The target is the N(2)-fixation sustaining protein CowN from Campylobacterales.

Target sequence: MNETTDRYVTFANIDCYKYASEVLDGIIEVTTDEKFNNQFWDTFKSKIPQTYRDKNPDEKVLYLVCANVFYIEELFEVSKHERGLEIMKKCEYDCC

Starting minibinder sequence: SYNFIDLEREGVPMREGFEIFRGIRRELKRAQEEIFPQMSLEEQRARAVQIMDRTVARLAPGLSSRQRFILRERVLDLLAYMRIRAKELQ

Predicted complex (target, then binder):
Amino acid sequence: MNETTDRYVTFANIDCYKYASEVLDGIIEVTTDEKFNNQFWDTFKSKIPQTYRDKNPDEKVLYLVCANVFYIEELFEVSKHERGLEIMKKCEYDCC
Amino acid sequence: SYNFIDLEREGVPMREGFEIFRGIRRELKRAQEEIFPQMSLEEQRARAVQIMDRTVARLAPGLSSRQRFILRERVLDLLAYMRIRAKELQ
Repeated sequence: MNETTDRYVTFANIDCYKYASEVLDGIIEVTTDEKFNNQFWDTFKSKIPQTYRDKNPDEKVLYLVCANVFYIEELFEVSKHERGLEIMKKCEYDCC
Repeated sequence: SYNFIDLEREGVPMREGFEIFRGIRRELKRAQEEIFPQMSLEEQRARAVQIMDRTVARLAPGLSSRQRFILRERVLDLLAYMRIRAKELQ
């Protein structure tokens, strides 16, 4: 009997910092295109914690993402960044 | 500036704030596509507040006056962002 050792339970340890980091990857990717960038996103990017750049995302990275969910969703929708939208929704549901 | 930090600080759990804002944002996007082009900014702001009021009545009728004030400010911030964004992407 392996119900208590189910890998889904083990993989349900959600790496929220990784999700938030991947959302930031998407935001940077999209806003490199001047068409989708603006002063809001320049300001947002100035607040990205160094821990993201060090590839060790932490609670500050997650907090920044969770605090801006609907702006991020709008960005991914208008840019048609479907993977970013999927990751943002998973991050919001599981981690925010 | 942040969607939900002010609401959480005033006692609205982050998850509840997300649900309220999701409902409002969906209605605002629909209005932006269908109705807002025929409205002044003042009319759009009034309609956004009406959308907020209906959503709160349905999902979170127990919000305090202070929580509703903060929510209104964040909704109007979202509307302003959506308006600028629409012009930029025309």

Every structure and binding effect described here is a computed prediction, and none has been measured.

What does the binder substitution Ile5Phe do to predicted binding? Improvement, and a large one. Ile5, in the binder's first helix, rests against target Tyr63 and Ala67. Phenylalanine keeps both and also reaches Cys66, so the larger ring probably covers this mostly nonpolar patch more fully. The gain comes even though binder Arg15 loses its salt bridge to target Glu92 and binder Leu78 eases away from target Tyr71. This candidate becomes the reference, the best design so far, on which further substitutions are made and judged.

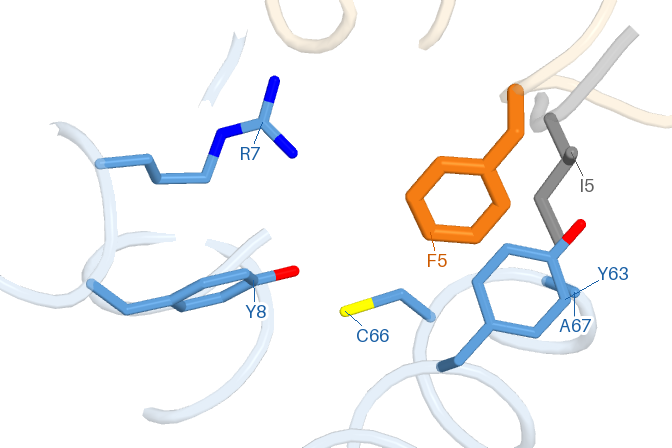
Ile5Phe, with the old side chain in gray, the new one in orange and target residues, including Tyr63, Cys66 and Ala67, in blue. The close-ups each come from a single predicted structure, whose polar contacts are dashed; the description keeps to bonds found in a majority of the models.

A quick check on Phe4Tyr: gain, loss or wash? A predicted loss. Phe4, also in the first helix, lies against target Phe70. Tyrosine keeps that contact and adds target Tyr71, which binder Tyr2 and Leu78 now meet as well. These added contacts do not explain the decline, and Phe4 stays.

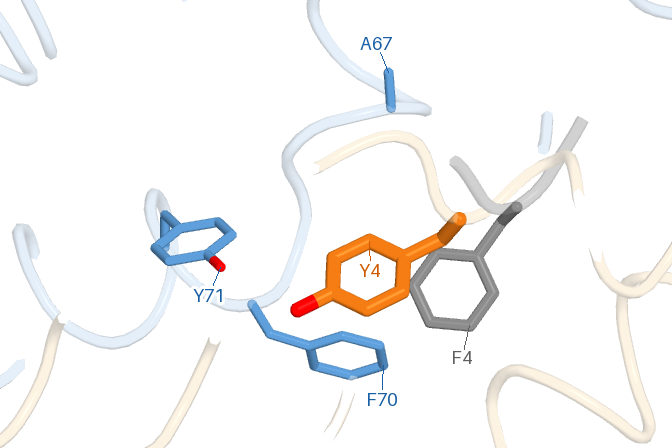
Phe4Tyr beside target Ala67, Phe70 and Tyr71.

How does Asp77Phe alter the interaction with the target? The modelled interaction is diminished. Asp77, in the binder's fourth helix, only grazes target Tyr71, whereas phenylalanine settles against both Tyr71 and Phe40. The contacts give no clear reason for the loss, but they show that more aromatic contact need not mean a better design. Asp77 is retained.

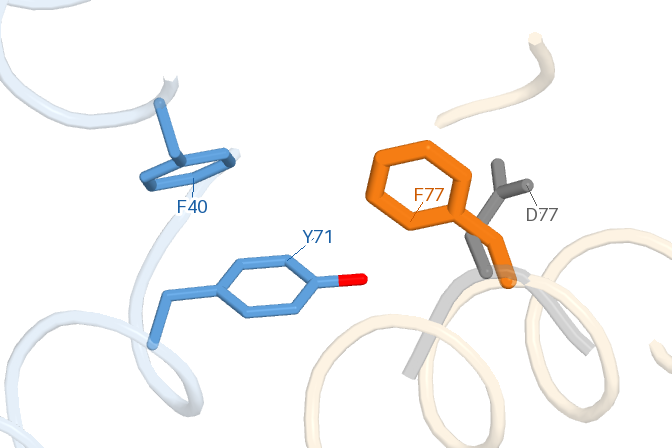
Asp77Phe with target Phe40 and Tyr71.

Does the Leu89Gln candidate outperform the reference? No, its predicted binding is on par. Leu89, near the end of the fourth helix, touches target Lys35 and Val78, while glutamine finds no lasting partner. Elsewhere, binder Leu78 gains contact with target Tyr71, and binder Tyr81 with target Trp41. Either the leucine contributes little or those gains offset its removal. The reference keeps Leu89.

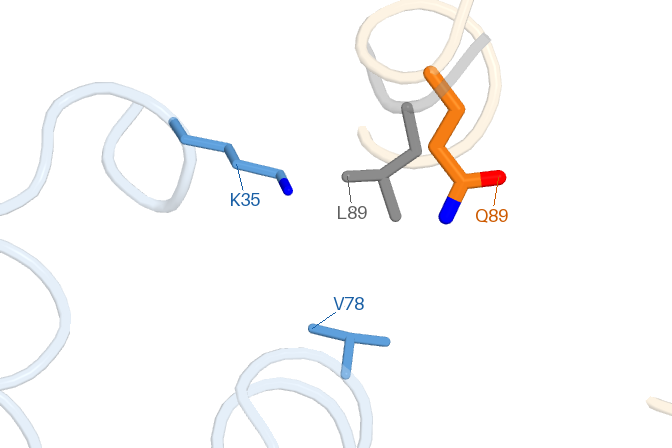
Leu89Gln with target Lys35 and Val78.

What happens to binding when the binder carries Arg22Tyr? It is predicted to deteriorate. Arg22, in the second helix, lies along target Phe70 and forms a salt bridge with Glu92. Tyrosine touches both and adds a hydrogen bond to target Glu73, but it is neutral. A positive charge probably suits these two glutamates better, and Arg22 stays.

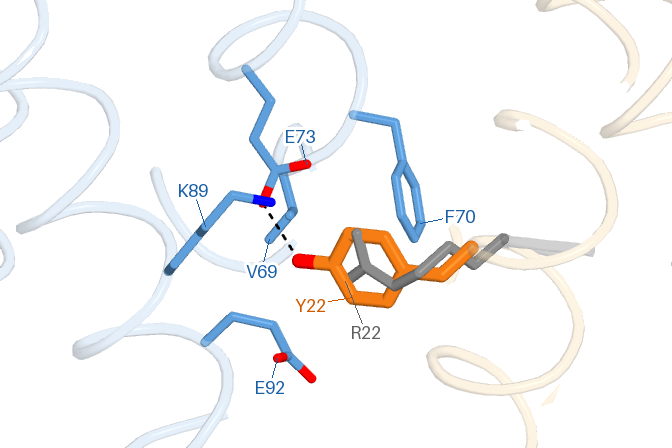
Arg22Tyr among target residues including Phe70, Glu73 and Glu92.

With Leu78Phe, is binding tightened or loosened? Tightened considerably, according to the prediction. In the reference, this fourth-helix leucine only brushes target Tyr71. Phenylalanine sits against both Tyr71 and Phe70, suggesting that its broad ring fills space beside the target's aromatic pair that leucine leaves open. This candidate, carrying Phe5 and Phe78, becomes the reference.

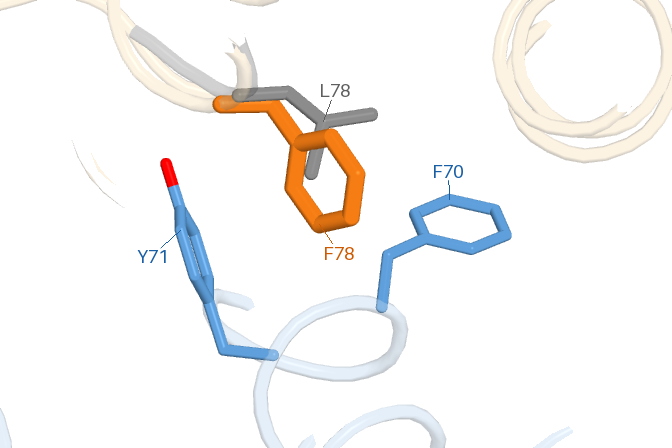
Leu78Phe beside target Phe70 and Tyr71.

Which word sums up the predicted effect of Phe18Arg on binding? Decline. Phe18, in the second helix, contacts target Val69, Phe70, Glu92 and Cys96. Arginine gives up Val69 while adding a salt bridge to Glu92 and a hydrogen bond to the Cys96 backbone. Meanwhile, hydrogen bonds from binder Arg15 to the target's Tyr93 backbone and from binder Arg74 to target Tyr71 disappear. The new polar links apparently fail to repay these losses, so Phe18 remains.

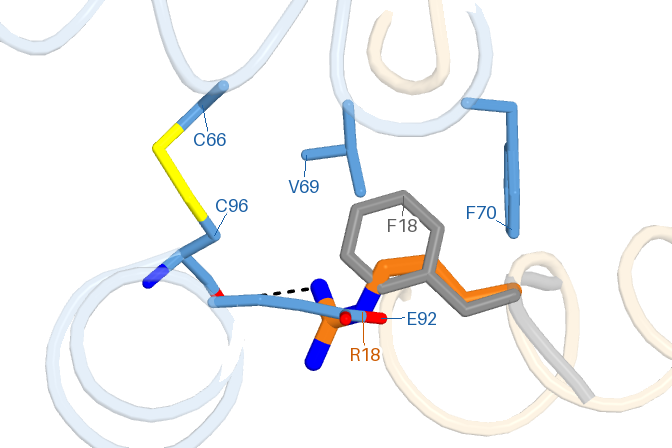
Phe18Arg with target Cys66, Val69, Phe70, Glu92 and Cys96.

Is Phe4Asp a gain, a loss or a wash? A wash, as computed. The binder trades ring contact with target Phe70 for contact with Ala67 and a hydrogen bond to the Val69 backbone, and binder Arg74 loses its bond to target Tyr71. Position 4 seems not to require a ring, although why aspartate is tolerated and tyrosine is not remains unclear. The reference is unchanged.

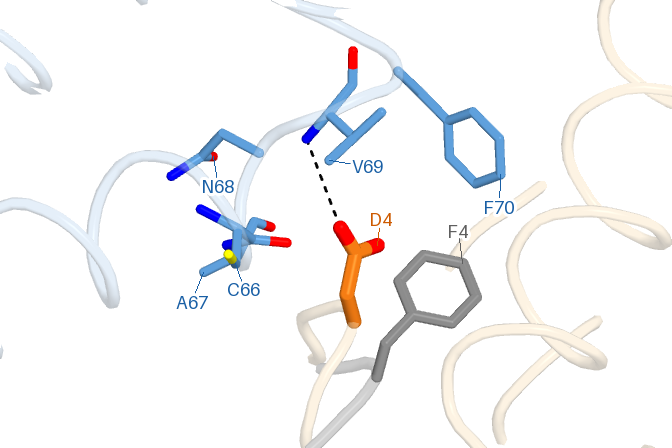
Phe4Asp near target residues including Ala67, Val69 and Phe70.

How does Arg25Lys change the interaction between binder and target? It leaves the predicted strength about the same. Arg25, in the second helix, touches target Phe70 and pairs with Glu77. Lysine leaves Phe70 but forms salt bridges with both Glu73 and Glu77, so either positive side chain appears to serve this acidic stretch. Arg25 is kept.

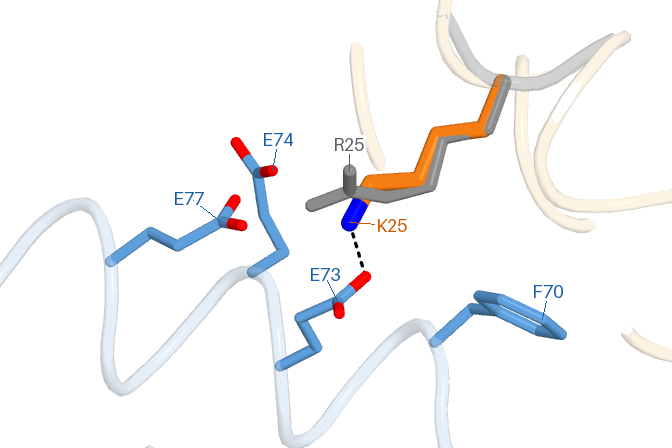
Arg25Lys with target Phe70, Glu73, Glu74 and Glu77.

Is it fair to say that the Glu88Gln candidate outperforms the reference? Yes, it is predicted to bind better. Glu88, late in the fourth helix, touches and hydrogen-bonds to Asn38 in a target loop. Glutamine keeps a bond to Asn38 and adds others to the backbone of target Lys35 and Asn37. Its amide can donate hydrogen bonds to backbone carbonyls, which a charged glutamate cannot, and this likely explains the gain. Binder Arg85 also shifts its packing from target Phe36 to Val78. Gln88 joins Phe5 and Phe78 in the reference.

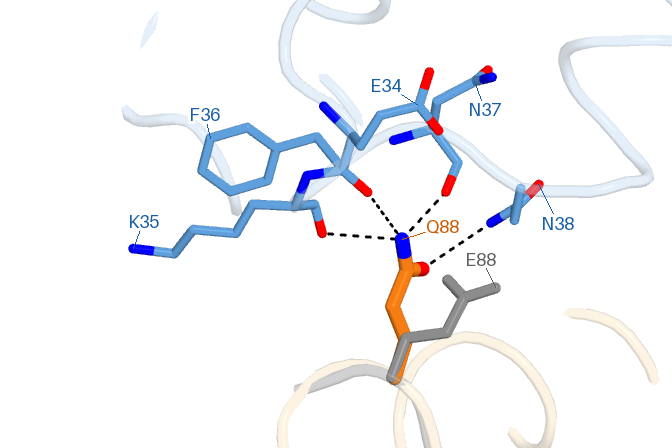
Glu88Gln beside the target loop from Glu34 to Asn38.

What becomes of binding when the binder carries Gln88Gly? It is expected to weaken. With no side chain, glycine loses the hydrogen bonds to target Lys35, Asn37 and Asn38, and it may also make the helix less stable. A regained contact between binder Leu89 and target Lys35 does not appear to compensate. Gln88 stays.

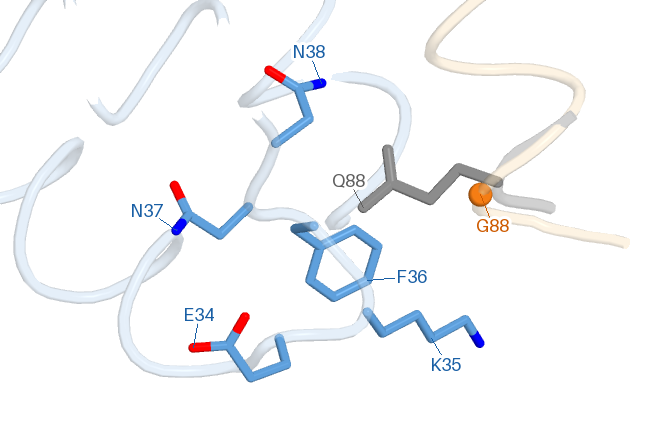
Gln88Gly with target residues Glu34 through Asn38.

Does Phe18Leu tighten or loosen binding? Seemingly neither, in the prediction. Leucine holds on to target Phe70 but lets go of Val69, Glu92 and Cys96. Binder Met14 picks up target Cys96, and binder Arg85 again leans on target Phe36. A smaller nonpolar residue appears sufficient here, perhaps helped by these adjustments. The reference keeps Phe18.

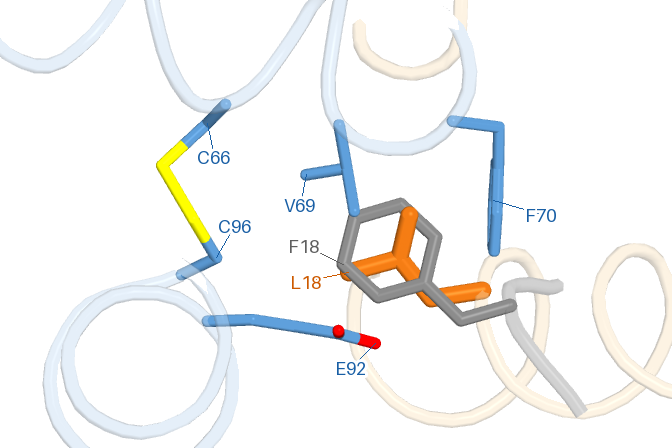
Phe18Leu with target Cys66, Val69, Phe70, Glu92 and Cys96.

What effect does Arg22Lys have on predicted binding? None, essentially. Lysine preserves the contact with target Phe70 and the salt bridge to Glu92, though not the one that arginine makes to Glu73 in this reference. Binder Glu19 also comes near the like-charged target Glu92. Set beside the tyrosine candidate, this supports the idea that positive charge matters at position 22. Arg22 remains.

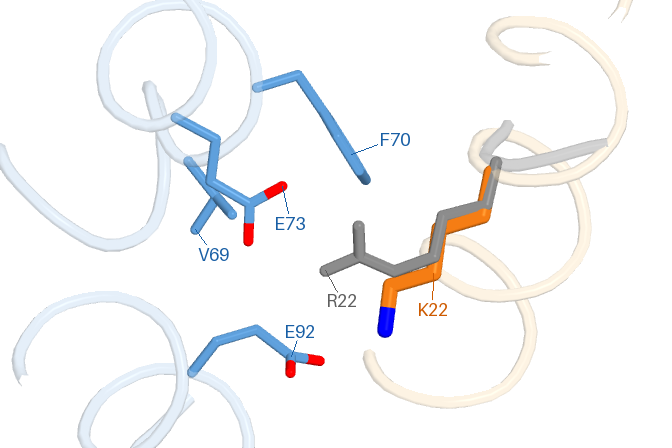
Arg22Lys with target Val69, Phe70, Glu73 and Glu92.

And Phe18Trp: gain, loss or wash? A computed loss. Tryptophan meets the same target residues as phenylalanine, namely Val69, Phe70, Glu92 and Cys96. Elsewhere, binder Asn3 loses target Ala67 and binder Arg85 gains packing against target Phe36. The larger ring may fit less comfortably, though the contacts alone do not establish that. The substitution is dropped.

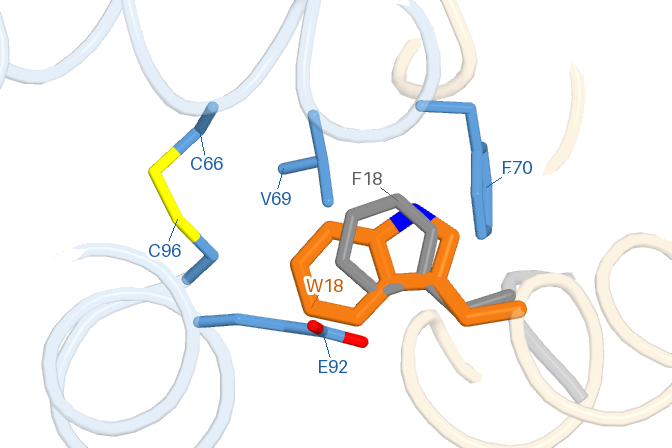
Phe18Trp with target Cys66, Val69, Phe70, Glu92 and Cys96.

How does Arg85Pro affect the interaction? It is diminished in the model. Arg85, in the fourth helix, forms a salt bridge with target Glu74, hydrogen-bonds to the Phe36 backbone and touches Val78. Proline merely skims target Asn38 and tends to distort helices. Binder Tyr81 and Gln88 also lose their hydrogen bonds to target Glu74 and Lys35, respectively. New salt bridges from binder Arg25 and Lys29 to target Glu74 apparently cannot make up the difference, and Arg85 stays.

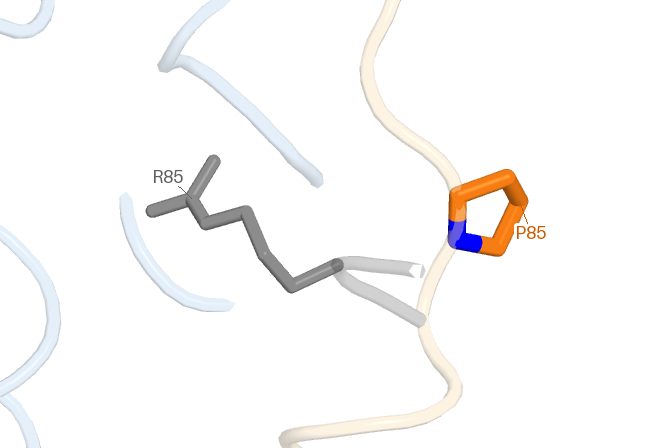
Arg85Pro, with the old binder laid onto the new pose and no target residue near enough to draw.

Does the Phe18Ile candidate do better than the reference? No, predicted binding is about level. Isoleucine retains target Phe70 and Glu92 but loses Val69 and Cys96. Among other shifts, binder Arg74 gains a hydrogen bond to the target's Ala67 backbone, and binder Glu19 approaches target Glu92. As with leucine, a medium-sized nonpolar side chain seems adequate. Phe18 is retained.

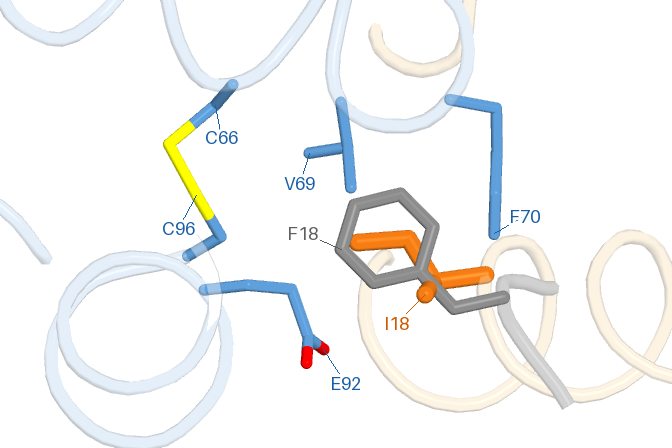
Phe18Ile with target Cys66, Val69, Phe70, Glu92 and Cys96.

What happens to binding with Tyr81Asn? It is predicted to deteriorate sharply. Tyr81, in the fourth helix, nestles among target Phe40, Trp41, Tyr71 and Glu74, and hydrogen-bonds to Trp41 and Glu74. With asparagine, the binder shifts on the target, position 81 makes only glancing contact with target Glu92, and binder Arg22 loses its salt bridge to target Glu73. The tyrosine looks like an anchor that a short polar side chain cannot replace, and it stays.

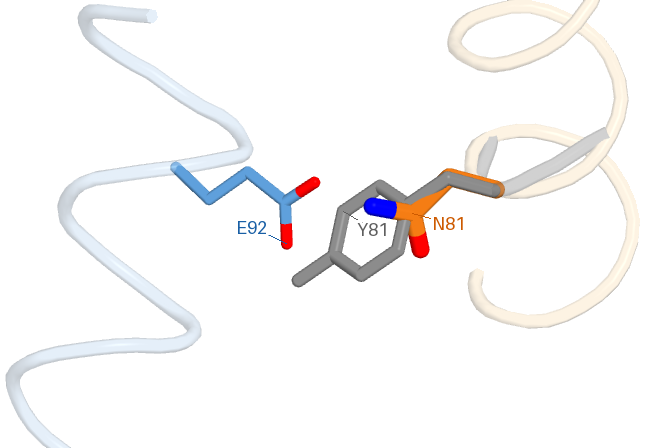
Tyr81Asn and target Glu92, with the old binder laid onto the new pose.

With Tyr81Leu, is binding tightened or loosened? Greatly loosened, by the look of the prediction. The binder cannot be placed reliably on the target, so the leucine's contacts are unknown. Leucine is nonpolar but has neither the ring nor the hydroxyl of tyrosine, which suggests that hydrophobicity alone is insufficient here. The reference keeps Tyr81.

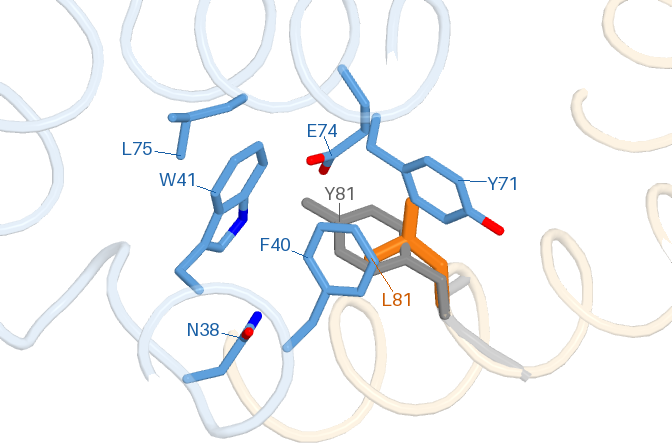
Tyr81Leu laid onto the earlier design's pose, with target residues including Phe40, Trp41, Tyr71 and Glu74.

What, is the predicted consequence of Ala31Gln for binding? None. Neither alanine nor glutamine at this second-helix position keeps any stable contact with the target, which presumably explains the indifference. Ala31 stays.

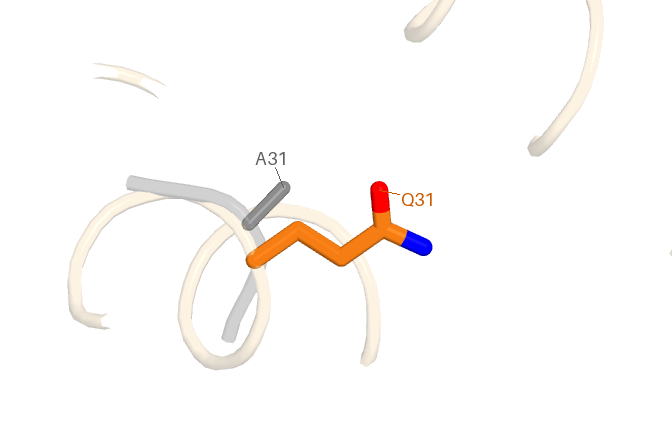
Ala31Gln, with no target residue close enough to draw.

The best design overall carries Ile5Phe, Leu78Phe and Glu88Gln. It is predicted to bind far better than the starting design, and its interface is modelled with confidence.

Its sequence is: SYNFFDLEREGVPMREGFEIFRGIRRELKRAQEEIFPQMSLEEQRARAVQIMDRTVARLAPGLSSRQRFILRERVLDFLAYMRIRAKQLQ

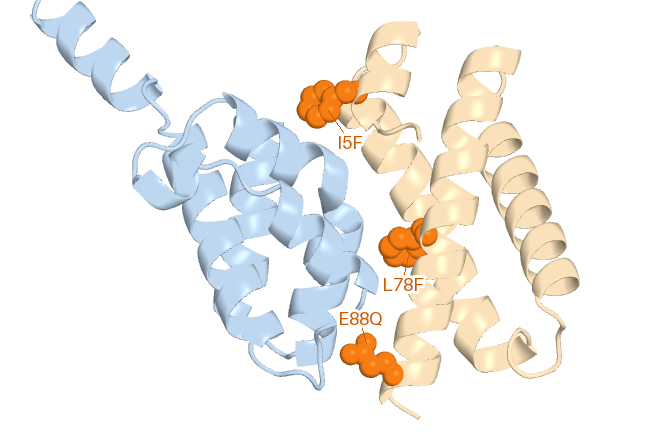
The whole final complex, with the target in pale blue, the binder in pale orange and the side chains that differ from the start as orange spheres.

What, then, does CowN want from a binder? The predictions favor an aromatic core: phenylalanine at binder position 5 against target Tyr63, Cys66 and Ala67, phenylalanine at 78 against target Phe70 and Tyr71, and tyrosine at 81 for packing and for hydrogen bonds to target Trp41 and Glu74. At binder position 18 they favor a nonpolar residue of moderate size, with phenylalanine, leucine and isoleucine about equal.

Around that core, they favor arginine or lysine at binder position 22 facing target Glu92, and accept either at 25. Binder Arg85 suits target Glu74, and binder Gln88 supplies hydrogen bonds to the target loop from Lys35 to Asn38. Binder positions 31 and 89 tolerate glutamine, and position 4 tolerates aspartate.

The predictions argue most strongly against replacing binder Tyr81 with asparagine or leucine. They also disfavor arginine at 18, proline at 85 and glycine at 88. Aromatic bulk helps only at particular sites: tyrosine at 4 or 22, tryptophan at 18 and phenylalanine at 77 all lower predicted binding, despite touching the target.